Fitting a nanobody to the surface of ComFB

The chemical problem at this site on the bacterial competence protein ComFB was a mixed surface, with greasy side chains lying among charged and polar ones on helices and their neighbouring loops. A binder had to cover the former without leaving the latter short of partners.

The target sequence was: MMRFDSIHNYYETLVVRELIQTFVEDIRDMDEDYLQDIVCIALNMLPSRYVRHDVDMAFFLTTNERIEMDKAVADAVIKAKKHVDEQYDEDDGANRANTF

The starting nanobody was: QVQLVESGGGLVQAGGSLRLSCAASGRTFSILTMGWFRQAPGKEREIVGAIDVLGHFTYYADSVRGRVTISRDYAQNTVYLQMNSLKPEDTAVYYCAAYNDVFHTEEELLEAEYYWGQGTQVTVSS

Folding the sequences together gives this model.
């Protein structure tokens, strides 16, 4: 029986790396739903790069391709974080208003 | 700092199987790659394989390909090495390794500066 569960978008790994490098020590105390929302929004801003996880070293990127992908990921994560932060601030504001 | 502790090593007959475990502790949030290396007596340390933070991308050295599987348990910050069809040539000290970046190529894995465990002995008898 053929299996397809080995196919993944390589940008998933790059977005997670960007989050960890952006938040550093703070990430360990951050809410998982918040982080997952950022990942989803960032991925939806990025093109697709599907690969098989079991194709060792067949996945090849030139230095220039890697630089361009890293830049696109950084930009997407910044925009995604801004979007999620605006949603969280709006929700907090609504909750505070309800405490009157 | 990251601390790595290996377990599961031992003596096994050729054709047998072992499962090695590596538990990570400390500043594990920044670890994006985990892997296994081994060093036989009189030889240089060599990579066995690696796995990324999501468990989506793996690397296996040619000498073990098809006989080993690397997996992660993210909740417990643990990486496993399942070894099957073991050969006397697999006799070595096996080291868990952790790295704070991703990998794309074998060269990147070999050139990385890892956090290292203390090692666990695997001995495969004829």
């Amino acid at each position: 029986m053929m299996r397809f569960d080995s196919i993944h978008n390589y940008y998933e790994t790059l977005v997670v790396r960007e989050l960890i490098q952006t938040f550093v020590e703070d990430i360990r105390d951050m809410d998982e739903d918040y982080l997952q929302d950022i990942v989803c929004i960032a991925l939806n801003m990025l093109p697709s790069r599907y690969v098989r996880h079991d194709v060792d070293m067949a996945f090849f990127l030139t230095t220039n391709e890697r630089i361009e992908m890293d830049k696109a990921v950084a930009d997407a994560v910044i925009k995604a974080k801004k979007h999620v932060d605006e949603q969280y601030d709006e929700d907090d504001g609504a909750n505070r208003a309800n405490t009157f | 700092q990251v601390q790595l502790v290996e377990s599961g090593g031992g003596l096994v007959q050729a054709g047998g199987s072992l499962r090695l475990s590596c538990a990570a502790s400390g500043r594990t949030f920044s670890i994006l790659t985990m892997g296994w290396f081994r060093q036989a007596p009189g030889k240089e340390r060599e990579i066995v394989g690696a796995i990324d933070v999501l468990g989506h991308f793996t690397y296996y050295a040619d000498s073990v390909r098809g006989r080993v599987t690397i997996s992660r348990d993210y909740a417990q910050n643990t990486v496993y090495l399942q070894m099957n069809s073991l050969k006397p040539e697999d006799t070595a000290v096996y080291y868990c390794a952790a790295y704070n970046d991703v990998f794309h190529t074998e060269e990147e894995l070999l050139e990385a500066e890892y956090y290292w465990g203390q090692g666990t002995q695997v001995t495969v008898s004829s």

Every structure and every change in binding described here was predicted, and none was measured. Residues were numbered sequentially along each chain, without an antibody scheme. A script made each variant from the best design so far, which we will call the parent.

We began with L54F in the binder's CDR2, where the leucine had rested against target E12 and V16. Think of this substitution as a large downgrade to predicted binding. The variant could not be placed on the target with confidence, so there were no new contacts to inspect. Perhaps a rigid ring was too bulky against that helix.

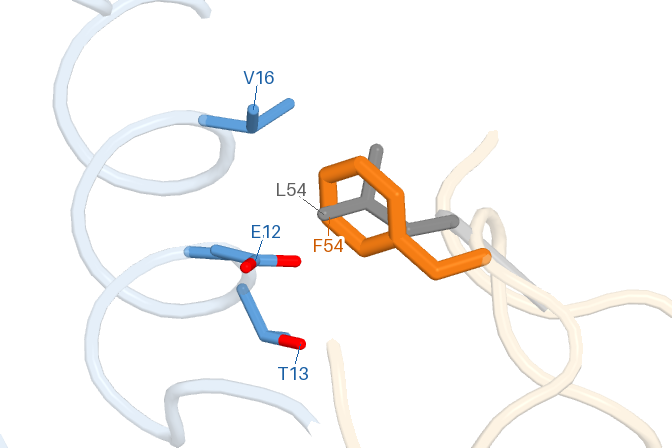
L54F, with the old side chain in gray, the new one in orange, and target E12, T13 and V16 in blue. The close-ups each come from a single predicted structure, whose polar contacts are dashed; the text counts only contacts that most of the models share.

In CDR1, L32Y replaced a leucine that lay against target R17 and I20. Introduced into this binder, it was a setback for modelled binding. Again no reliable pose emerged, and one plausible reading was that tyrosine needed more room than the spot offered.

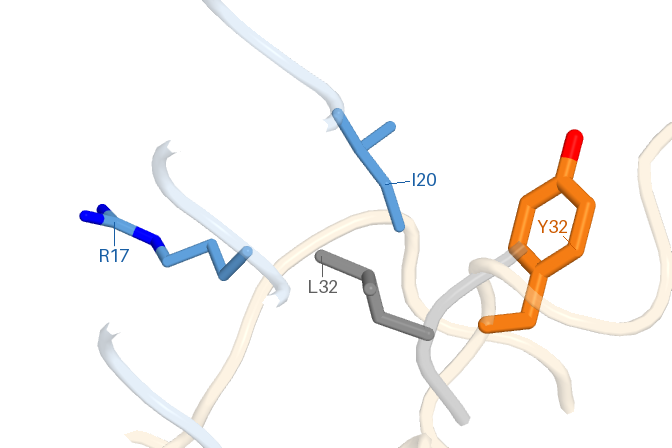
L32Y beside target R17 and I20.

In CDR3, H104W replaced a histidine that hydrogen-bonded to target Y10 and leaned on both Y10 and R66. Engineered into the parent, it tightened predicted binding, and this variant became the new parent. The tryptophan gave up the hydrogen bond but kept both neighbours and reached target L14, L61 and M69. Its broad ring probably covered a hydrophobic patch that histidine had left exposed. Elsewhere, binder F57 met target H8, and binder R65 formed a salt bridge with target D54.

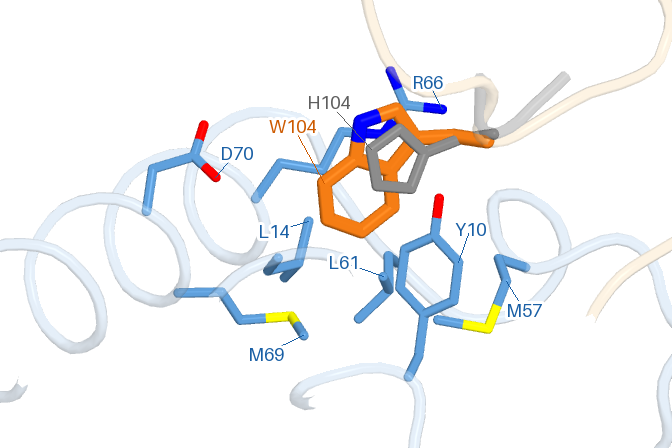
H104W among target Y10, L14, L61, R66 and M69.

W104I then put an aliphatic side chain in place of the tryptophan that spanned target Y10, L14, L61, R66 and M69. Think of it as a downgrade to computed binding, so the tryptophan stayed. Isoleucine touched only target A58, the pose shifted, and binder D52 lost its hydrogen bond to target T13. Being greasy was apparently not enough without the reach and flat face of the ring.

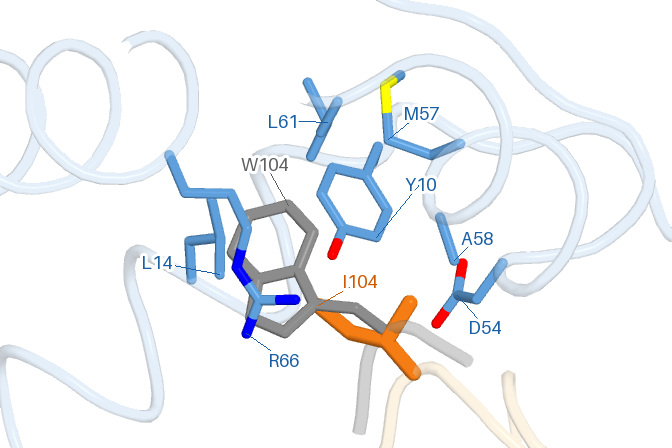
W104I with target Y10, L14, A58, L61 and R66.

Back in CDR1, S30W enlarged a serine that only grazed target I20. In this binder it was a neutral change for predicted binding, and it was not kept. The tryptophan found target V24, while a backbone hydrogen bond between binder T58 and target H53 disappeared. The gain and the loss may have cancelled.

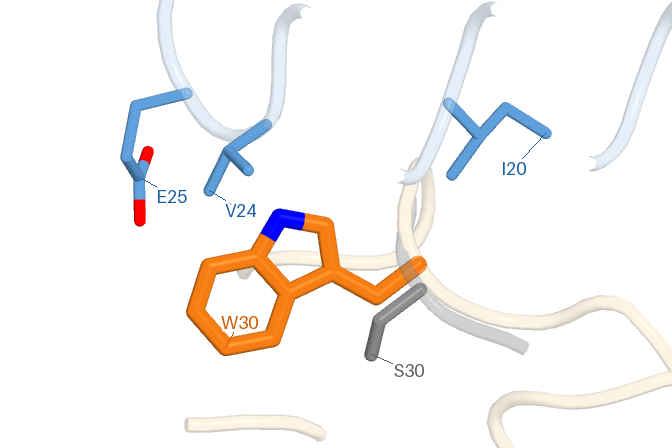
S30W near target I20, V24 and E25.

The next variant combined L32I in CDR1 with T105S in CDR3. In the parent, the leucine touched target R17 and the threonine touched target A58. Together the substitutions tightened modelled binding, and both were carried forward. Isoleucine contacted target R17 and I20, whereas serine only brushed target D56 and A58. Binder N100 gained a backbone hydrogen bond to target Q21, and binder V102 traded target T13 for L14. The branched isoleucine may have fitted the helix better, but neither substitution was tested alone, so the credit belonged to the pair.

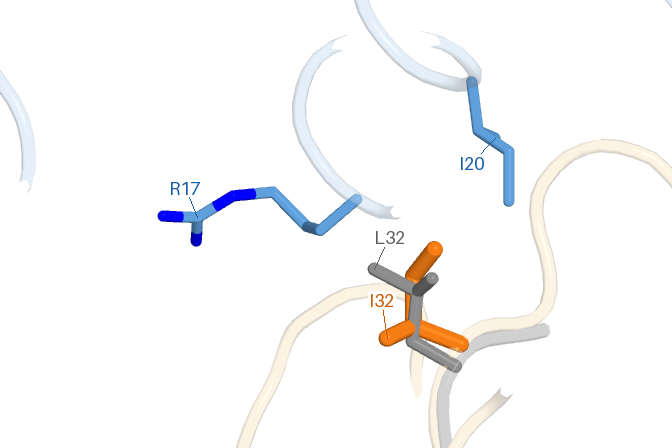
L32I beside target R17 and I20.

Another pair was T58D in CDR2 and F103L in CDR3. The threonine had skimmed target H53 and D54, and the phenylalanine had made a backbone hydrogen bond to target Y10. Think of this pair as a severe downgrade to predicted binding. No trustworthy pose was found. Aspartate might have been repelled by target D54, or losing the ring might have unsettled CDR3, and this variant could not separate the two.

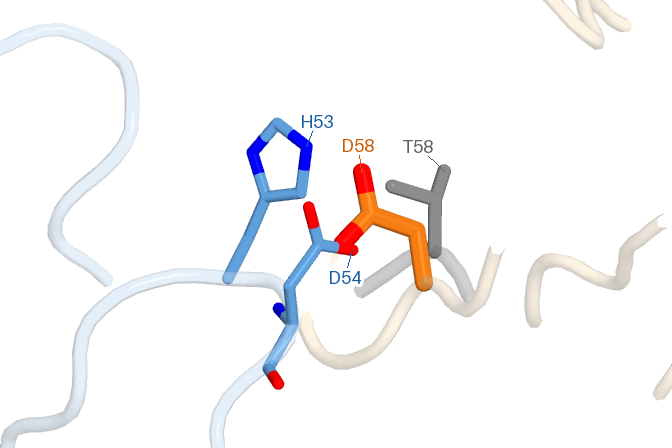
T58D near target H53 and D54, with the variant laid onto the parent's pose.

V102Y changed the CDR3 valine that nestled against target L14 and R17. Introduced into the parent, it was a major setback for computed binding. The model settled on no convincing arrangement, possibly because a space suited to valine could not easily take a tyrosine.

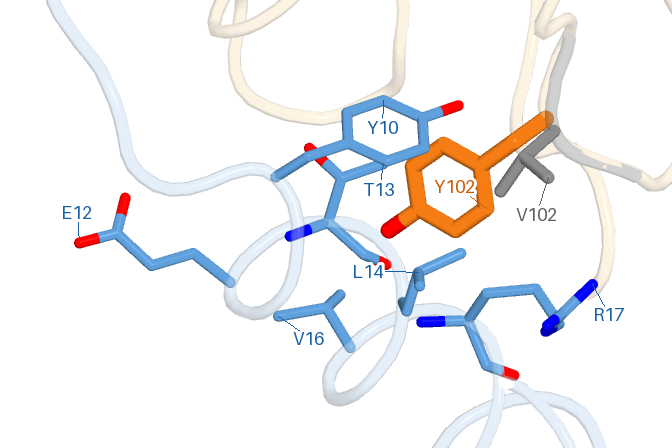
V102Y near target T13, L14 and R17, with the variant laid onto the parent's pose.

In CDR2, F57I removed a ring that contacted target H8, Y10, V51 and H53. Engineered into the parent, it greatly tightened predicted binding, and the variant took over as parent. Of those contacts isoleucine kept only H53, but its backbone now hydrogen-bonded to the backbone of target D54. Next door, binder T58 settled against D54 and paired its backbone with that of target V55. The smaller, beta-branched residue probably let the two main chains lie together. That seemed to outweigh two costs: binder H56 lost its hydrogen bonds to target H8 and E12, and binder D52 came near the like charge of target D54.

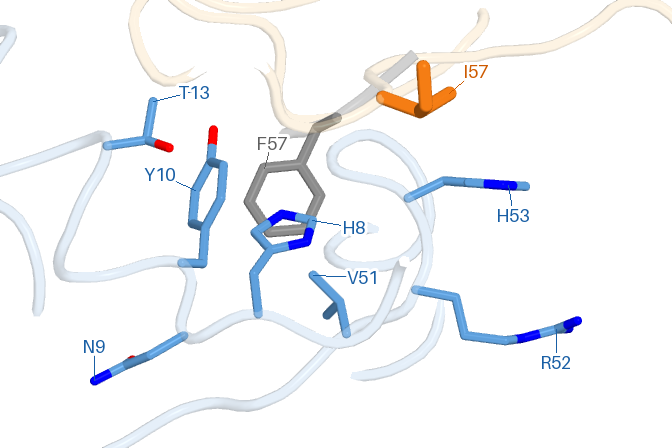
F57I among target H8, Y10, V51 and H53.

V102Q offered a longer, polar side chain in place of the CDR3 valine, which now rested on target R17. Think of it as a large downgrade to modelled binding. Glutamine hydrogen-bonded to target Y10 and touched T13, but binder I57 lost both its contact with target H53 and its backbone bond to target D54. Making room for glutamine seemed to cost more in CDR2 than the new hydrogen bond returned.

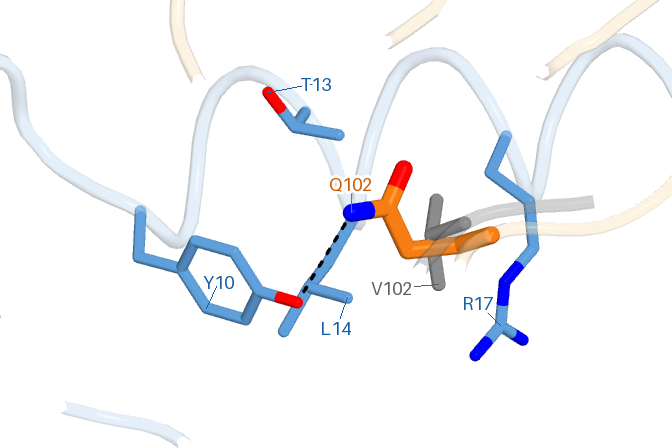
V102Q among target Y10, T13, L14 and R17.

V102Y was then tried in this newer parent, replacing the same valine on target R17. Here it was a major setback for predicted binding. This time there was a pose to examine, with tyrosine touching target L14 and R17 and hydrogen-bonding to D70. However, binder W104 lost target Y10 and M69, and binder V53 lost target V16. Both larger residues tried at this position appeared to win their own contacts at the expense of others.

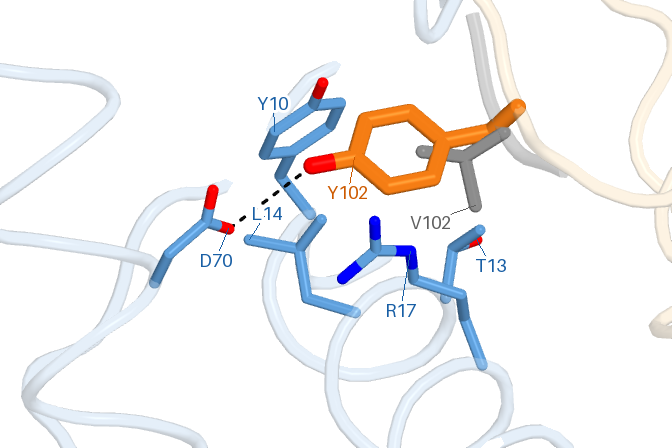
V102Y with target Y10, L14, R17 and D70.

Y59W enlarged the CDR2 tyrosine that lay on target V55. Built into the parent, it sharply loosened computed binding. Tryptophan made only glancing contact with target D56. Although binder H56 recovered its hydrogen bonds, binder I57 lost its hold on target H53 and D54, suggesting that the bigger ring disturbed the backbone pairing.

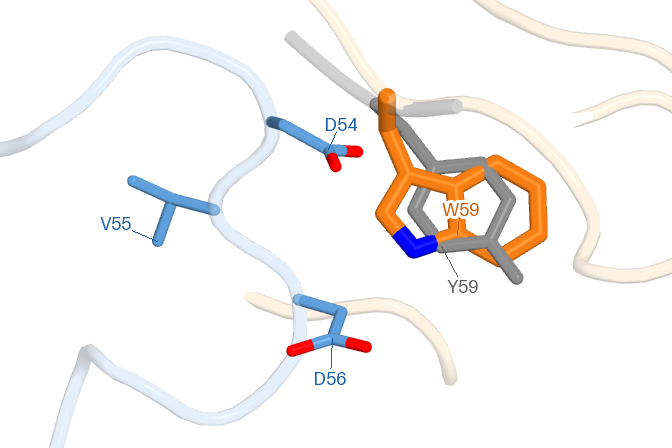
Y59W beside target D54, V55 and D56.

L54Q put a polar residue where the CDR2 leucine touched target E12 and V16. Think of it as neutral for predicted binding, with the parent keeping its leucine. Glutamine contacted the same two residues. Set beside the earlier phenylalanine, this suggested that size and flexibility mattered more here than greasiness.

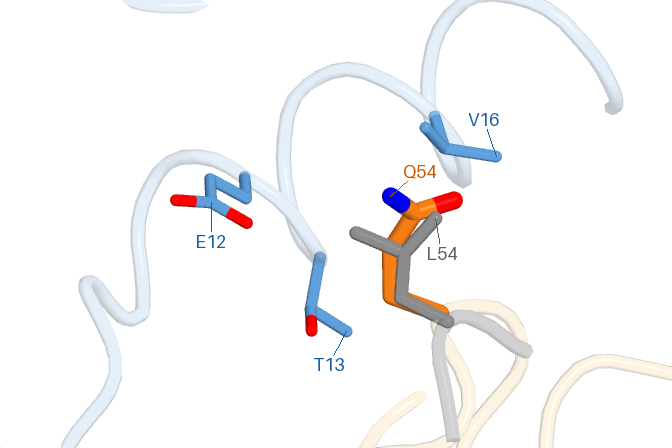
L54Q beside target E12, T13 and V16.

T58K replaced the CDR2 threonine that by now lay against target D54, hydrogen-bonded to it, and shared a backbone bond with target V55. Introduced into this binder, it was a setback for modelled binding. One might have expected a salt bridge to the aspartate, but lysine merely grazed target Y10 and V55. Binder I57 lost its backbone bond, and binder Y59 lost its packing on target V55. A short, hydroxyl-bearing side chain probably suited this close approach better than a long, charged one.

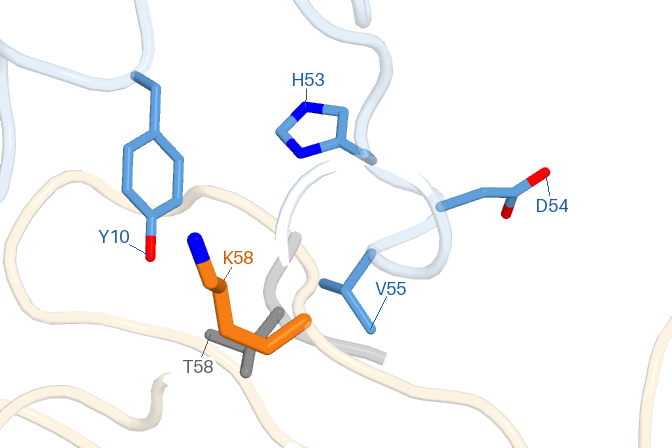
T58K near target Y10, H53, D54 and V55.

D52A removed a CDR2 aspartate that touched and hydrogen-bonded to target T13 while sitting close to the negative charge of target D54. Engineered into the parent, it greatly loosened predicted binding. No dependable pose remained. The hydrogen bond, or the aspartate's role in shaping its loop, was presumably worth more than any relief from repulsion.

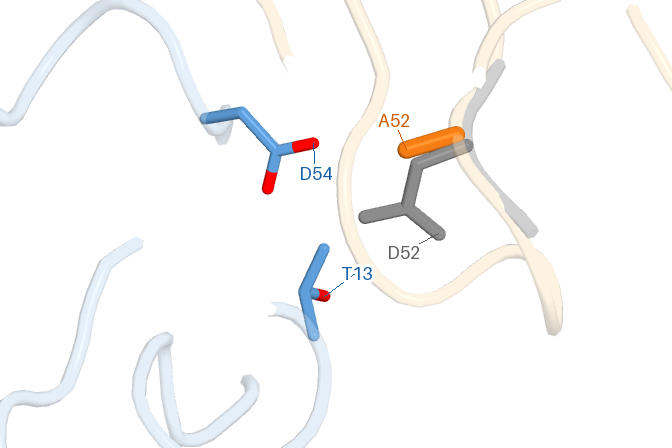
D52A near target T13 and D54, with the variant laid onto the parent's pose.

F29S in CDR1 came together with D101E in CDR3. The phenylalanine had covered target V24 and E25, and the aspartate had formed a salt bridge with target R17. Think of the combination as a steep downgrade to computed binding. The binder's placement became uncertain. Losing the ring, lengthening the acid, or both could have been responsible.

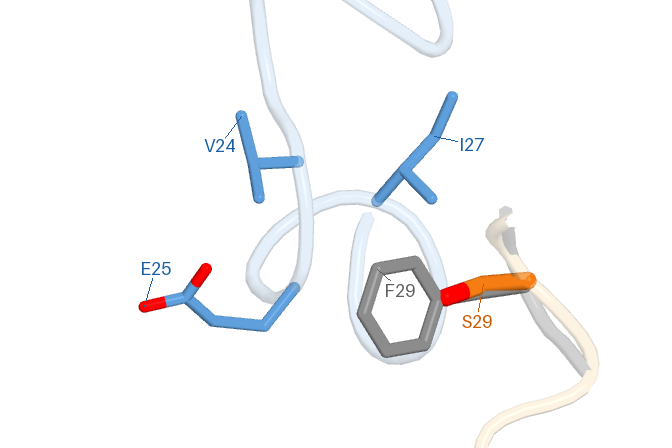
F29S near target V24, E25 and I27, with the variant laid onto the parent's pose.

F29P changed only that phenylalanine on target V24 and E25. In this binder it was a setback for predicted binding. Proline scarcely reached target I20 and E25. Binder T28 gained a hydrogen bond to target R28, but binder I57 and T58 lost theirs to target D54. The ring may have steadied the whole pose, although proline could also have bent the loop.

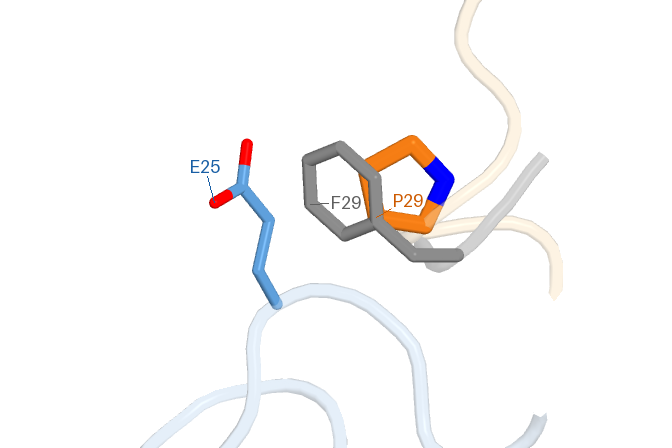
F29P near target E25, with the parent laid onto the new pose.

The best design overall was therefore the one carrying L32I, F57I, H104W and T105S. It was predicted to bind far better than the starting nanobody, and its interface was modelled with confidence.

Its sequence was: QVQLVESGGGLVQAGGSLRLSCAASGRTFSIITMGWFRQAPGKEREIVGAIDVLGHITYYADSVRGRVTISRDYAQNTVYLQMNSLKPEDTAVYYCAAYNDVFWSEEELLEAEYYWGQGTQVTVSS

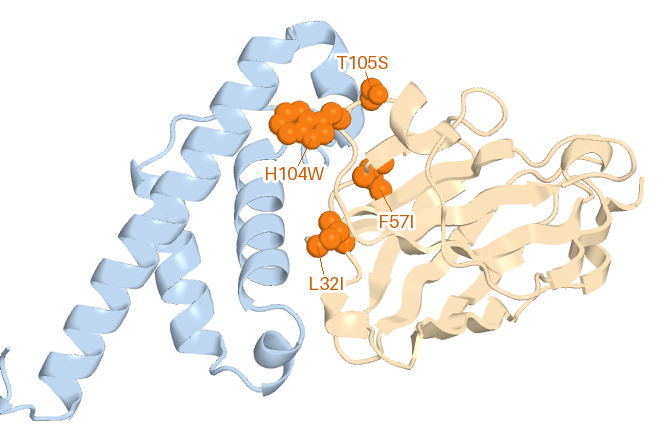
The whole final complex, with the target in pale blue, the binder in pale orange, and side chains that differ from the start as orange spheres.

So what did this target want from a binder? In CDR3, the predictions favored a broad aromatic ring at binder position 104, spread over target Y10, L14, M57, L61, R66 and M69, with a compact valine at binder 102. In CDR2, they favored the beta-branched I57 and T58, whose backbones paired with target D54 and V55, flanked by binder Y59. They also favored keeping binder D52 on target T13, despite the like charge nearby.

Around that core, the preferred design held a phenylalanine at binder 29 against target V24 and E25, and an aliphatic residue at binder 32 against target R17 and I20. Binder position 54 accepted leucine or glutamine. Binder D101 and E108 made salt bridges to target R17 and R66, though neither was tested alone.

The predictions argued against aromatic rings at binder 32 and 54, larger residues at 59 and 102, lysine at 58, and removing the rings at 29 and 104. Above all, they disfavored buying a new local contact at the price of the tryptophan's packing or the CDR2 backbone pairing.